Mutations of a nanobody directed at regenerating islet-derived protein 4-like

A helical histidine, able both to pack against side chains and to form hydrogen bonds, distinguished the binding site on regenerating islet-derived protein 4-like from Neobatrachia. No binding was measured, and all structures and outcomes described here were computed.

Target sequence, possibly a single domain: MSPAEEFDCQSYGHGAHLASILDSAEANIIASHISAYQKNQPVWSGLHDPDQIRRWKWTDGSMYNYRSWLPNQPDNNKGQEYCGELSCVENFLKWNDASCTLVHPYVCKFKP

Starting nanobody sequence: QVQLVESGGGLVQAGGSLRLSCAASGRTSSIALMGWFRQAQGKEREFVATIIWVTGRTYYTNSVKGRFTISRDDATNTVYLQMNSLKPEDTAIYYCAASQFIFPGYLDVPNAYDYWGQGTQVTVSS

Structure prediction before any mutation:
């Protein structure tokens, strides 16, 4: 995600961020809704590596315990992939690392 | 985990007014937005209005701007749709909807909403 998507999410009010995904039930809800309106673009969540040291975090500060990477991901392909996207592969249930400069649809939620 | 119950539908003459209510119960602390869709006989469900719970920011479909007002009451977890200057074209089943998530650019599509009420009929006679 770029700062623009996180900023836009925060404009919805105090506590709003790009969505963290904290368990499989939440992952399924998000994936089901995305799949119903489009399947052709990855979707930004709040997953990022802000220090670029392969230490993934949620922008809303939630604990990074639930993990759902695609096989062999994150791979930092081309050395510039510090953001986590919900991948079209596996219908948005699985994650891939990608360049934070890419423009994608995104999902926001209010921090729990 | 969230239940939505609509009320306030009925029969009204063209030019009249109705106020719809939608009370949310259950795990309501996770609701990010609530809104209204409607479905006329033989048509697809269409967006009417939605409100961002925390800020009260509102969005409306063009055909209802200036006539309909969405509002909320935090104390009762209730959203309202005040419908003024009603037209026969407003005749439909009105559904309350809510979501834990905001999908920017898709606030007007049913697929962006997690929870739905059973609907309340609004009939506007000429």
């Amino acid at each position: 995600m770029s700062p623009a998507e996180e900023f836009d999410c925060q404009s919805y009010g105090h506590g709003a961020h790009l969505a963290s995904i904290l368990d499989s039930a939440e992952a399924n809800i998000i994936a089901s809704h995305i799949s119903a309106y489009q399947k052709n673009q990855p979707v930004w969540s709040g997953l990022h590596d802000p220090d670029q040291i392969r230490r993934w975090k949620w922008t809303d500060g939630s604990m990074y315990n639930y993990r759902s990477w695609l096989p062999n991901q994150p791979d930092n392909n081309k050395g510039q992939e510090y953001c986590g996207e919900l991948s079209c592969v596996e219908n948005f249930l699985k994650w891939n690392d990608a360049s934070c400069t890419l423009v994608h649809p995104y999902v926001c939620k209010f921090k729990p | 985990q969230v239940q939505l119950v609509e009320s306030g539908g009925g029969l009204v003459q063209a030019g009249g007014s109705l106020r719809l209510s939608c009370a949310a119960s259950g795990r309501t602390s996770s609701i990010a937005l609530m809104g209204w869709f409607r479905q006329a006989q033989g048509k697809e469900r269409e967006f009417v209005a939605t409100i961002i719970w925390v800020t009260g920011r509102t969005y409306y479909t063009n055909s209802v701007k200036g006539r309909f007002t969405i509002s909320r009451d935090d104390a009762t977890n209730t959203v309202y749709l005040q419908m003024n200057s009603l037209k026969p074209e407003d005749t439909a089943i009105y559904y309350c909807a809510a979501s834990q998530f905001i999908f920017p650019g898709y606030l007007d599509v049913p697929n962006a909403y997690d929870y739905w009420g059973q609907g309340t009929q609004v009939t506007v006679s000429s």

Residues were numbered sequentially along each chain, without an antibody numbering scheme. In the starting model, the binder's CDR3 lay against a target helix bearing Ile30, His33 and Tyr37, and reached the strand containing Cys108. CDR2 met target Tyr12 and Gly13, while CDR1 touched Phe110. Each candidate was made from, and compared with, the best design so far, termed the incumbent. All mutations were in the binder.

(1) Thr55Val with Ala112Val likely favored complex formation. In CDR2, Thr55 had only grazed target Tyr12 and Gly13, whereas valine packed against Tyr12. In CDR3, Ala112 had just reached target His33, whereas valine rested on Tyr37. Added nonpolar contact with the two rings plausibly explained the gain, although the mutations' shares could not be separated. This candidate became the incumbent.

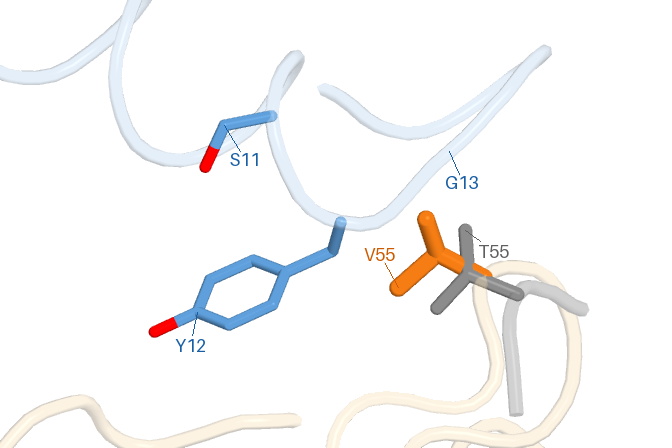
Thr55Val is shown near target Ser11, Tyr12 and Gly13, with the old side chain gray, the new one orange and target residues blue. These views use one predicted model apiece and draw its polar contacts as dashes; some don't hold up in repeat predictions, and the text doesn't count them.

(2) The predicted consequence of Arg57Tyr with Pro104Met was greatly weakened binding. Tyr57 exchanged arginine's hydrogen bond to the target Ser11 backbone for packing on Tyr12. Met104 kept proline's contacts with target Tyr12 and Tyr106 but lost Cys108, and binder Phe103 lost target Tyr37. Removing proline may have loosened CDR3, but neither mutation was tested alone.

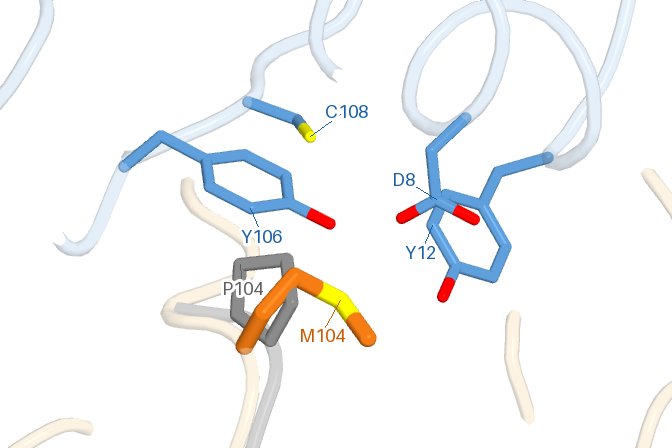
Pro104Met is shown with target Asp8, Tyr12, Tyr106 and Cys108.

(3) It would seem from the model that Val112Gln left affinity for the target lower. The residue gained a hydrogen bond to target His33 through its backbone but no longer packed on Tyr37. A polar amide was presumably a poor substitute for valine beside that ring.

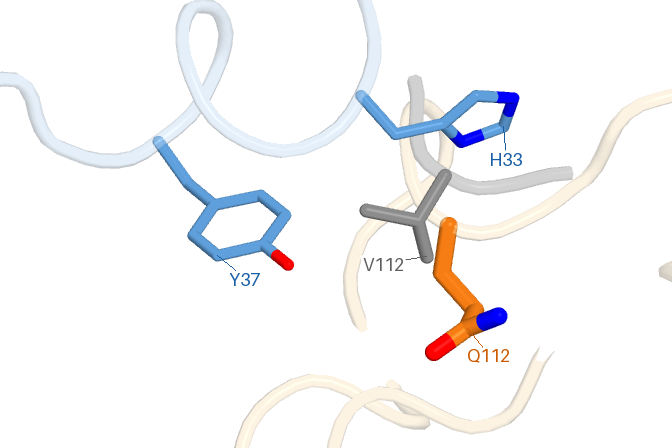
Val112Gln is shown with target His33 and Tyr37.

(4) With Tyr106Arg and Asn111Ala, both in CDR3, predicted binding stayed about level. Arginine packed on target Tyr37, as the binder's tyrosine had. Ala111 lost contact with target Ala36 but kept the hydrogen bond to His33, which came from the binder's backbone and so needed no asparagine side chain.

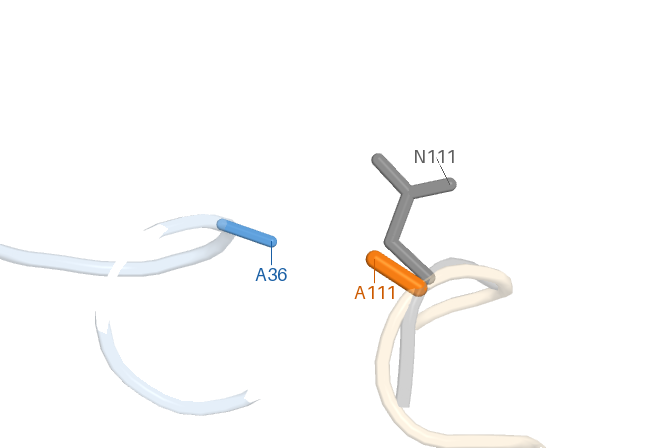
Asn111Ala is shown beside target Ala36.

(5) Asn111Ala alone likely left complex formation unaffected. The backbone hydrogen bond to target His33 again persisted while the Ala36 contact disappeared, suggesting that the asparagine side chain contributed little.

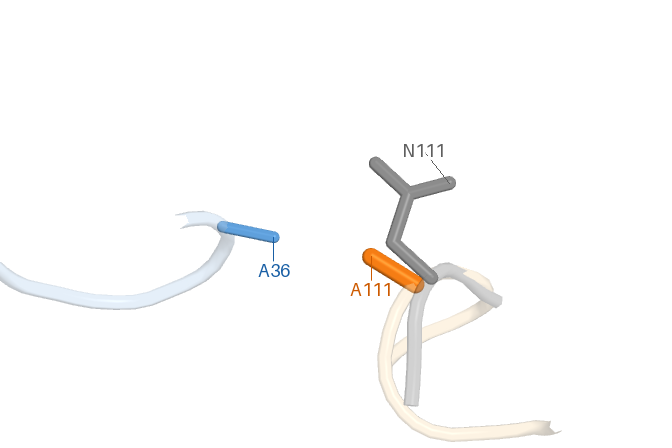
Target Ala36 is drawn next to Asn111Ala.

(6) The computed consequence of Val55Thr with Val112Ile was weakened binding. Position 55 still packed on target Tyr12 and position 112 on Tyr37, so the contacts did not explain the decline. Either the restored hydroxyl or the larger branched side chain could have been responsible.

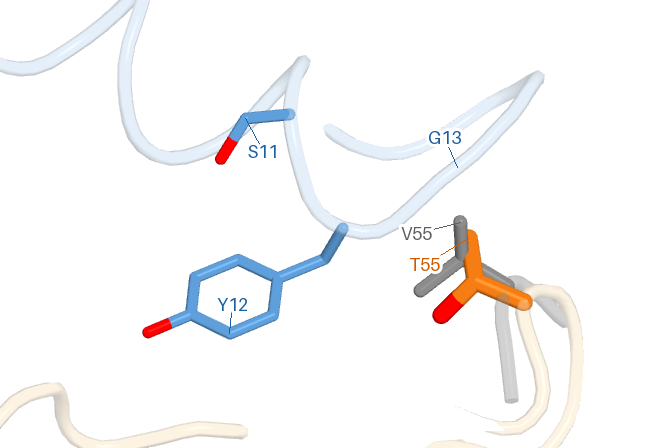
Val55Thr is shown with target Ser11, Tyr12 and Gly13.

(7) Tyr106Arg alone appeared to leave predicted affinity where it was. Arginine took over the packing on target Tyr37. Its long side chain can lie along an aromatic ring, which may have made the binder's own ring dispensable.

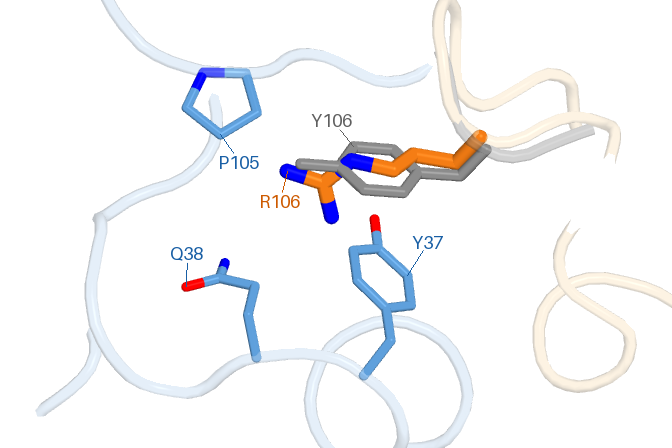
Tyr106Arg is shown with target Tyr37, Gln38 and Pro105.

(8) For Asn111Ala with Asp114Ser, modelled binding held steady. Ala111 retained the backbone hydrogen bond to target His33 and, this time, the Ala36 contact. Ser114 hydrogen-bonded to His33 as aspartate had, suggesting that a neutral hydroxyl could stand in for the negative charge.

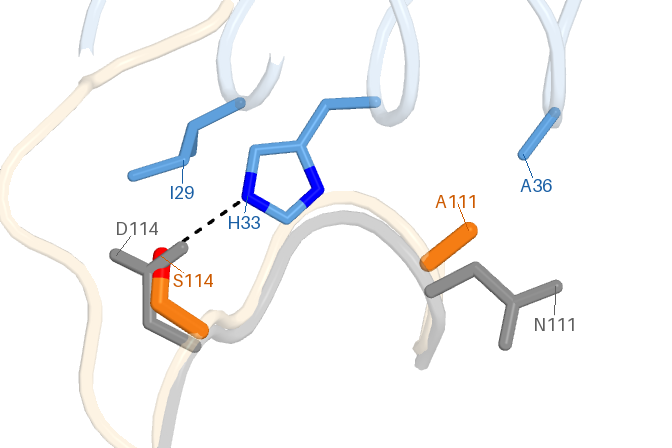
Asn111Ala and Asp114Ser are shown with target Ile29, His33 and Ala36.

(9) Val112Leu likely had little effect on complex formation. Leucine kept the packing on target Tyr37 and also reached His33, while binder Phe101 lost contact with target Glu26. A larger nonpolar side chain was thus accommodated without evident benefit, and the incumbent retained valine.

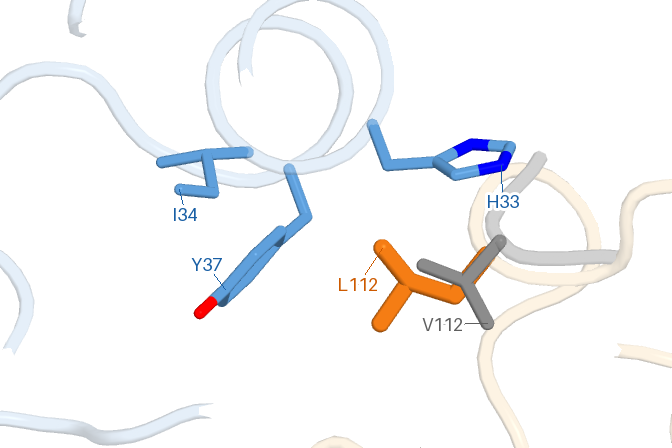
Val112Leu is shown with target His33, Ile34 and Tyr37.

(10) The predicted consequence of Phe103Tyr was strengthened binding. This CDR3 ring kept its packing on target His33, Ile34, Tyr37 and Val107 and added a hydrogen bond to His33. Binder Phe101 also gained contact with His33, while binder Asn111 lost its backbone bond to it. The hydroxyl probably helped by adding a polar interaction without sacrificing the ring's fit. This candidate became the incumbent, carrying Val55 and Val112 forward.

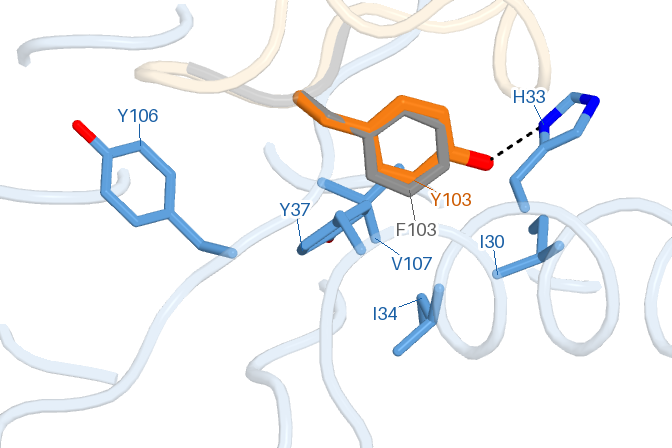
Phe103Tyr is shown among target Ile30, His33, Ile34, Tyr37, Tyr106 and Val107.

(11) Tyr106Glu seemed to leave computed affinity essentially unchanged. Glutamate still packed on target Tyr37. Since arginine had also been tolerated, the position appeared indifferent to the sign of a charge, perhaps because the side chain's tip could face solvent.

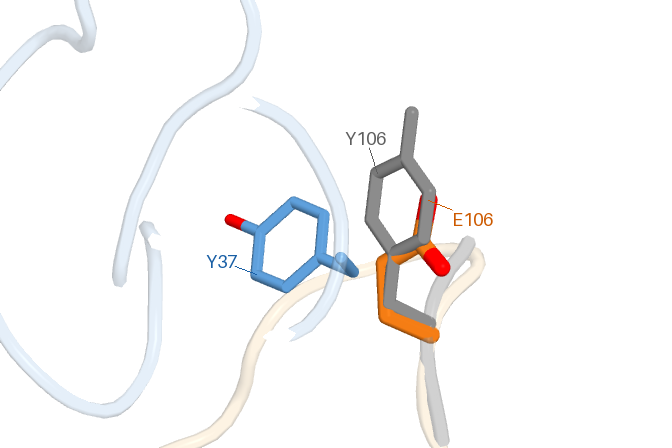
Tyr106Glu is shown beside target Tyr37.

(12) On mutating Arg57Gln, predicted binding stayed about the same. The hydrogen bond to the target Ser11 backbone was lost, and glutamine only brushed Tyr12. That bond therefore seemed dispensable, and its loss was an unlikely explanation for the result of candidate 2.

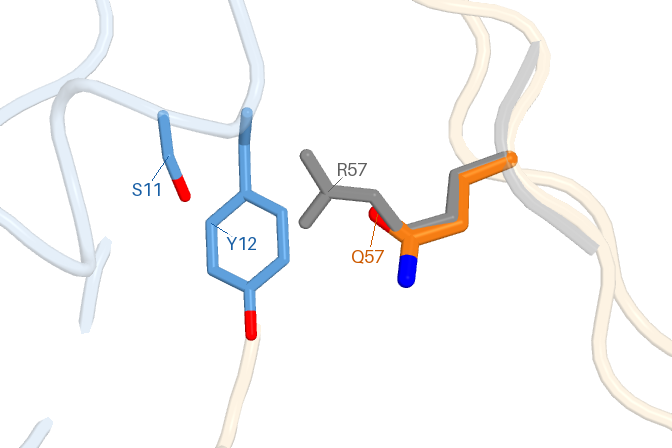
Arg57Gln is shown with target Ser11 and Tyr12.

(13) Ile102Arg likely disfavored complex formation strongly. In CDR3, isoleucine had packed on target Tyr12 and formed a backbone-to-backbone hydrogen bond with Cys108. The mutant could not be placed reliably, so its contacts remained unknown. A long, charged side chain may have been incompatible with such a close approach to the strand.

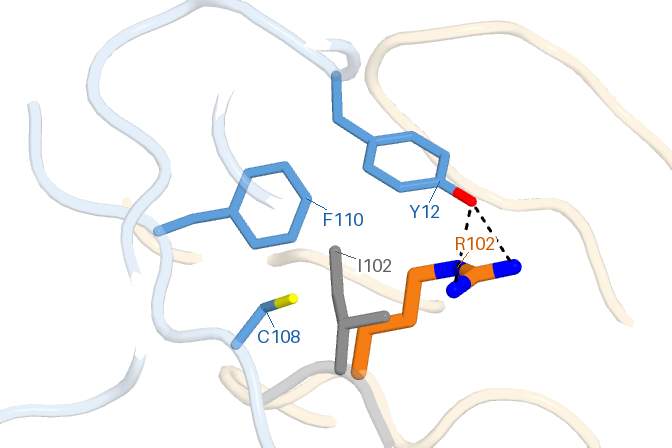
Ile102Arg is shown with target Tyr12, Cys108 and Phe110.

(14) The expected consequence of Tyr106Arg, now alongside Tyr103, was preserved binding. Packing on target Tyr37 was again maintained, supporting the view that this contact did not require an aromatic residue.

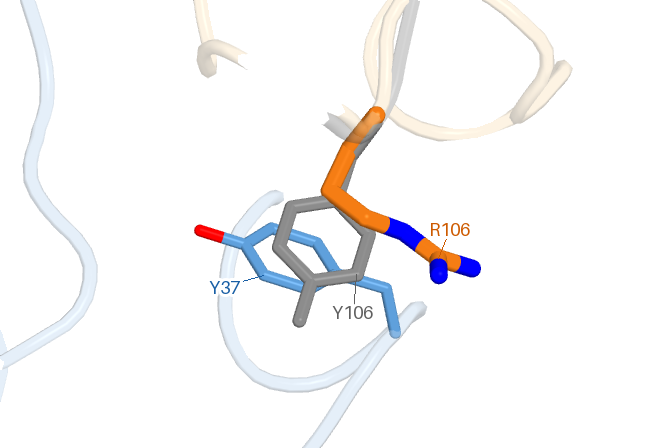
Tyr106Arg is drawn next to target Tyr37.

(15) It would seem that Val112Gln, in the Tyr103 background, left predicted affinity far lower. Glutamine kept the packing that valine now made on target His33 and Tyr37, and added a hydrogen bond to the His33 backbone. However, binder Phe101, Tyr103 and Val109 lost contact with target His33, Ile34 and Tyr37, respectively. As in candidate 3, a new hydrogen bond apparently failed to offset lost packing.

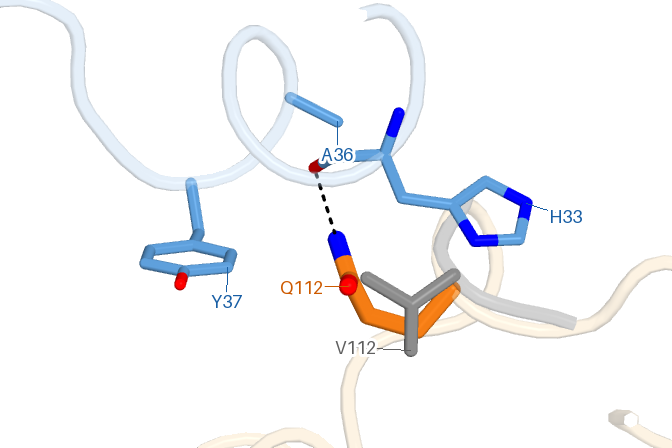
Val112Gln is shown with target His33, Ala36 and Tyr37.

(16) With Tyr103Ile, modelled binding went down sharply. Isoleucine still touched target His33, Tyr37 and Val107 but lost Ile34 and the hydrogen bond to His33, although binder Asn111 regained its backbone bond to that histidine. Phenylalanine, which also lacked the hydroxyl, had reached Ile34, so the position appeared to need the breadth of a ring as well.

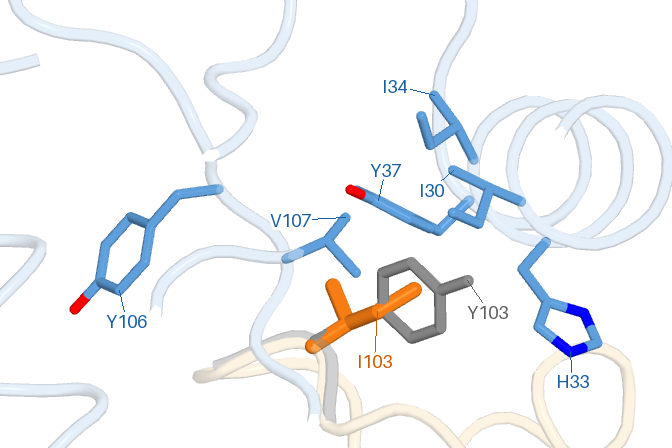
Tyr103Ile is shown among target Ile30, His33, Ile34, Tyr37, Tyr106 and Val107.

(17) Pro104Val with Tyr106Ser likely disfavored complex formation by a wide margin. Val104 packed on the target's Tyr106 and gained a backbone hydrogen bond with it, but lost Tyr12 and Cys108. Binder Ser106 still touched target Tyr37. At target His33, binder Phe101 lost its contact and Asn111 regained its backbone bond. Both proline replacements had now lost Cys108, casting suspicion on position 104, although serine was never tested alone.

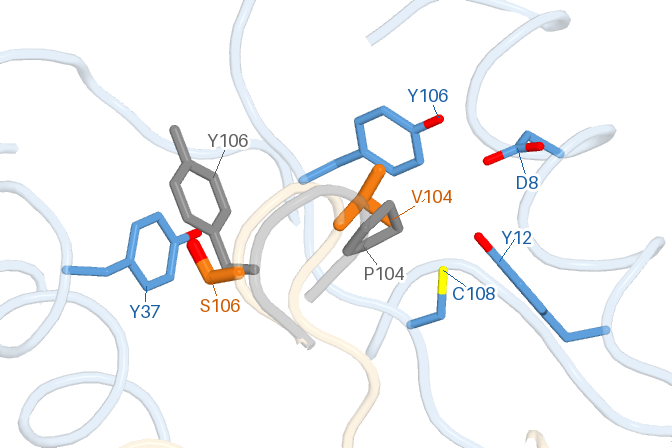
Pro104Val and Tyr106Ser are shown with target Asp8, Tyr12, Tyr37, Tyr106 and Cys108.

(18) The predicted consequence of Phe101Arg with Tyr106Arg was greatly weakened binding. In CDR3, Phe101 had packed on target Glu26, Ile29, Ile30, His33, Val107 and Lys109, of which arginine retained only Ile30 and Val107. Arg106 kept its contact with target Tyr37 and had been neutral alone in candidate 14. The decline therefore pointed to Phe101Arg, probably because a flexible, charged chain could not fill this largely nonpolar patch.

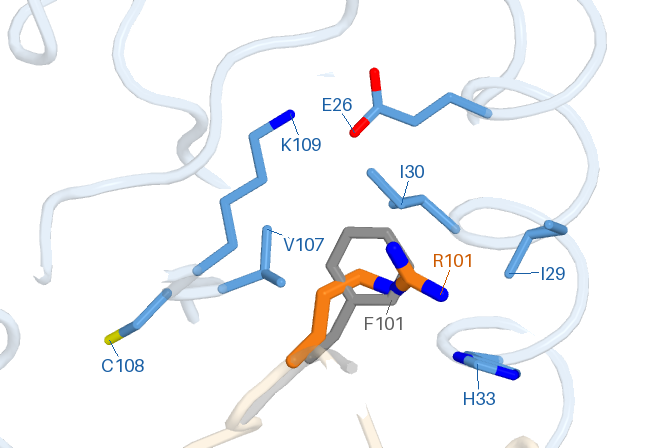
Phe101Arg is shown among target Glu26, Ile29, Ile30, His33, Val107, Cys108 and Lys109.

The best design overall was candidate 10, carrying Thr55Val, Phe103Tyr and Ala112Val. It was predicted to bind far better than the starting nanobody, and its interface was modelled with confidence.

Final sequence: QVQLVESGGGLVQAGGSLRLSCAASGRTSSIALMGWFRQAQGKEREFVATIIWVVGRTYYTNSVKGRFTISRDDATNTVYLQMNSLKPEDTAIYYCAASQFIYPGYLDVPNVYDYWGQGTQVTVSS

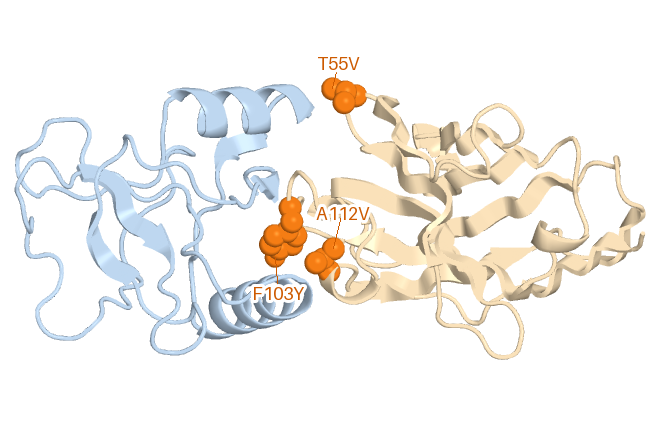
The whole final complex is shown with the target pale blue, the binder pale orange and the side chains that differ from the start as orange spheres.

Overall, the predictions favored an interface carried by binder positions 101 to 104. These called for phenylalanine at 101 over target Ile30 and Val107, tyrosine at 103 packing along the helix and hydrogen-bonding to His33, and isoleucine at 102 against Tyr12 and the Cys108 backbone. Proline was preferred at 104, though its replacements were tested only in pairs. Nonpolar residues suited the flanks, with valine or leucine at 112 against target Tyr37 and, less certainly, valine at 55 against Tyr12. Binder positions 57, 106, 111 and 114 tolerated some variation without gain. The predictions argued against arginine at 101 or 102, isoleucine in place of the ring at 103, and glutamine at 112, where an added hydrogen bond came at the expense of packing.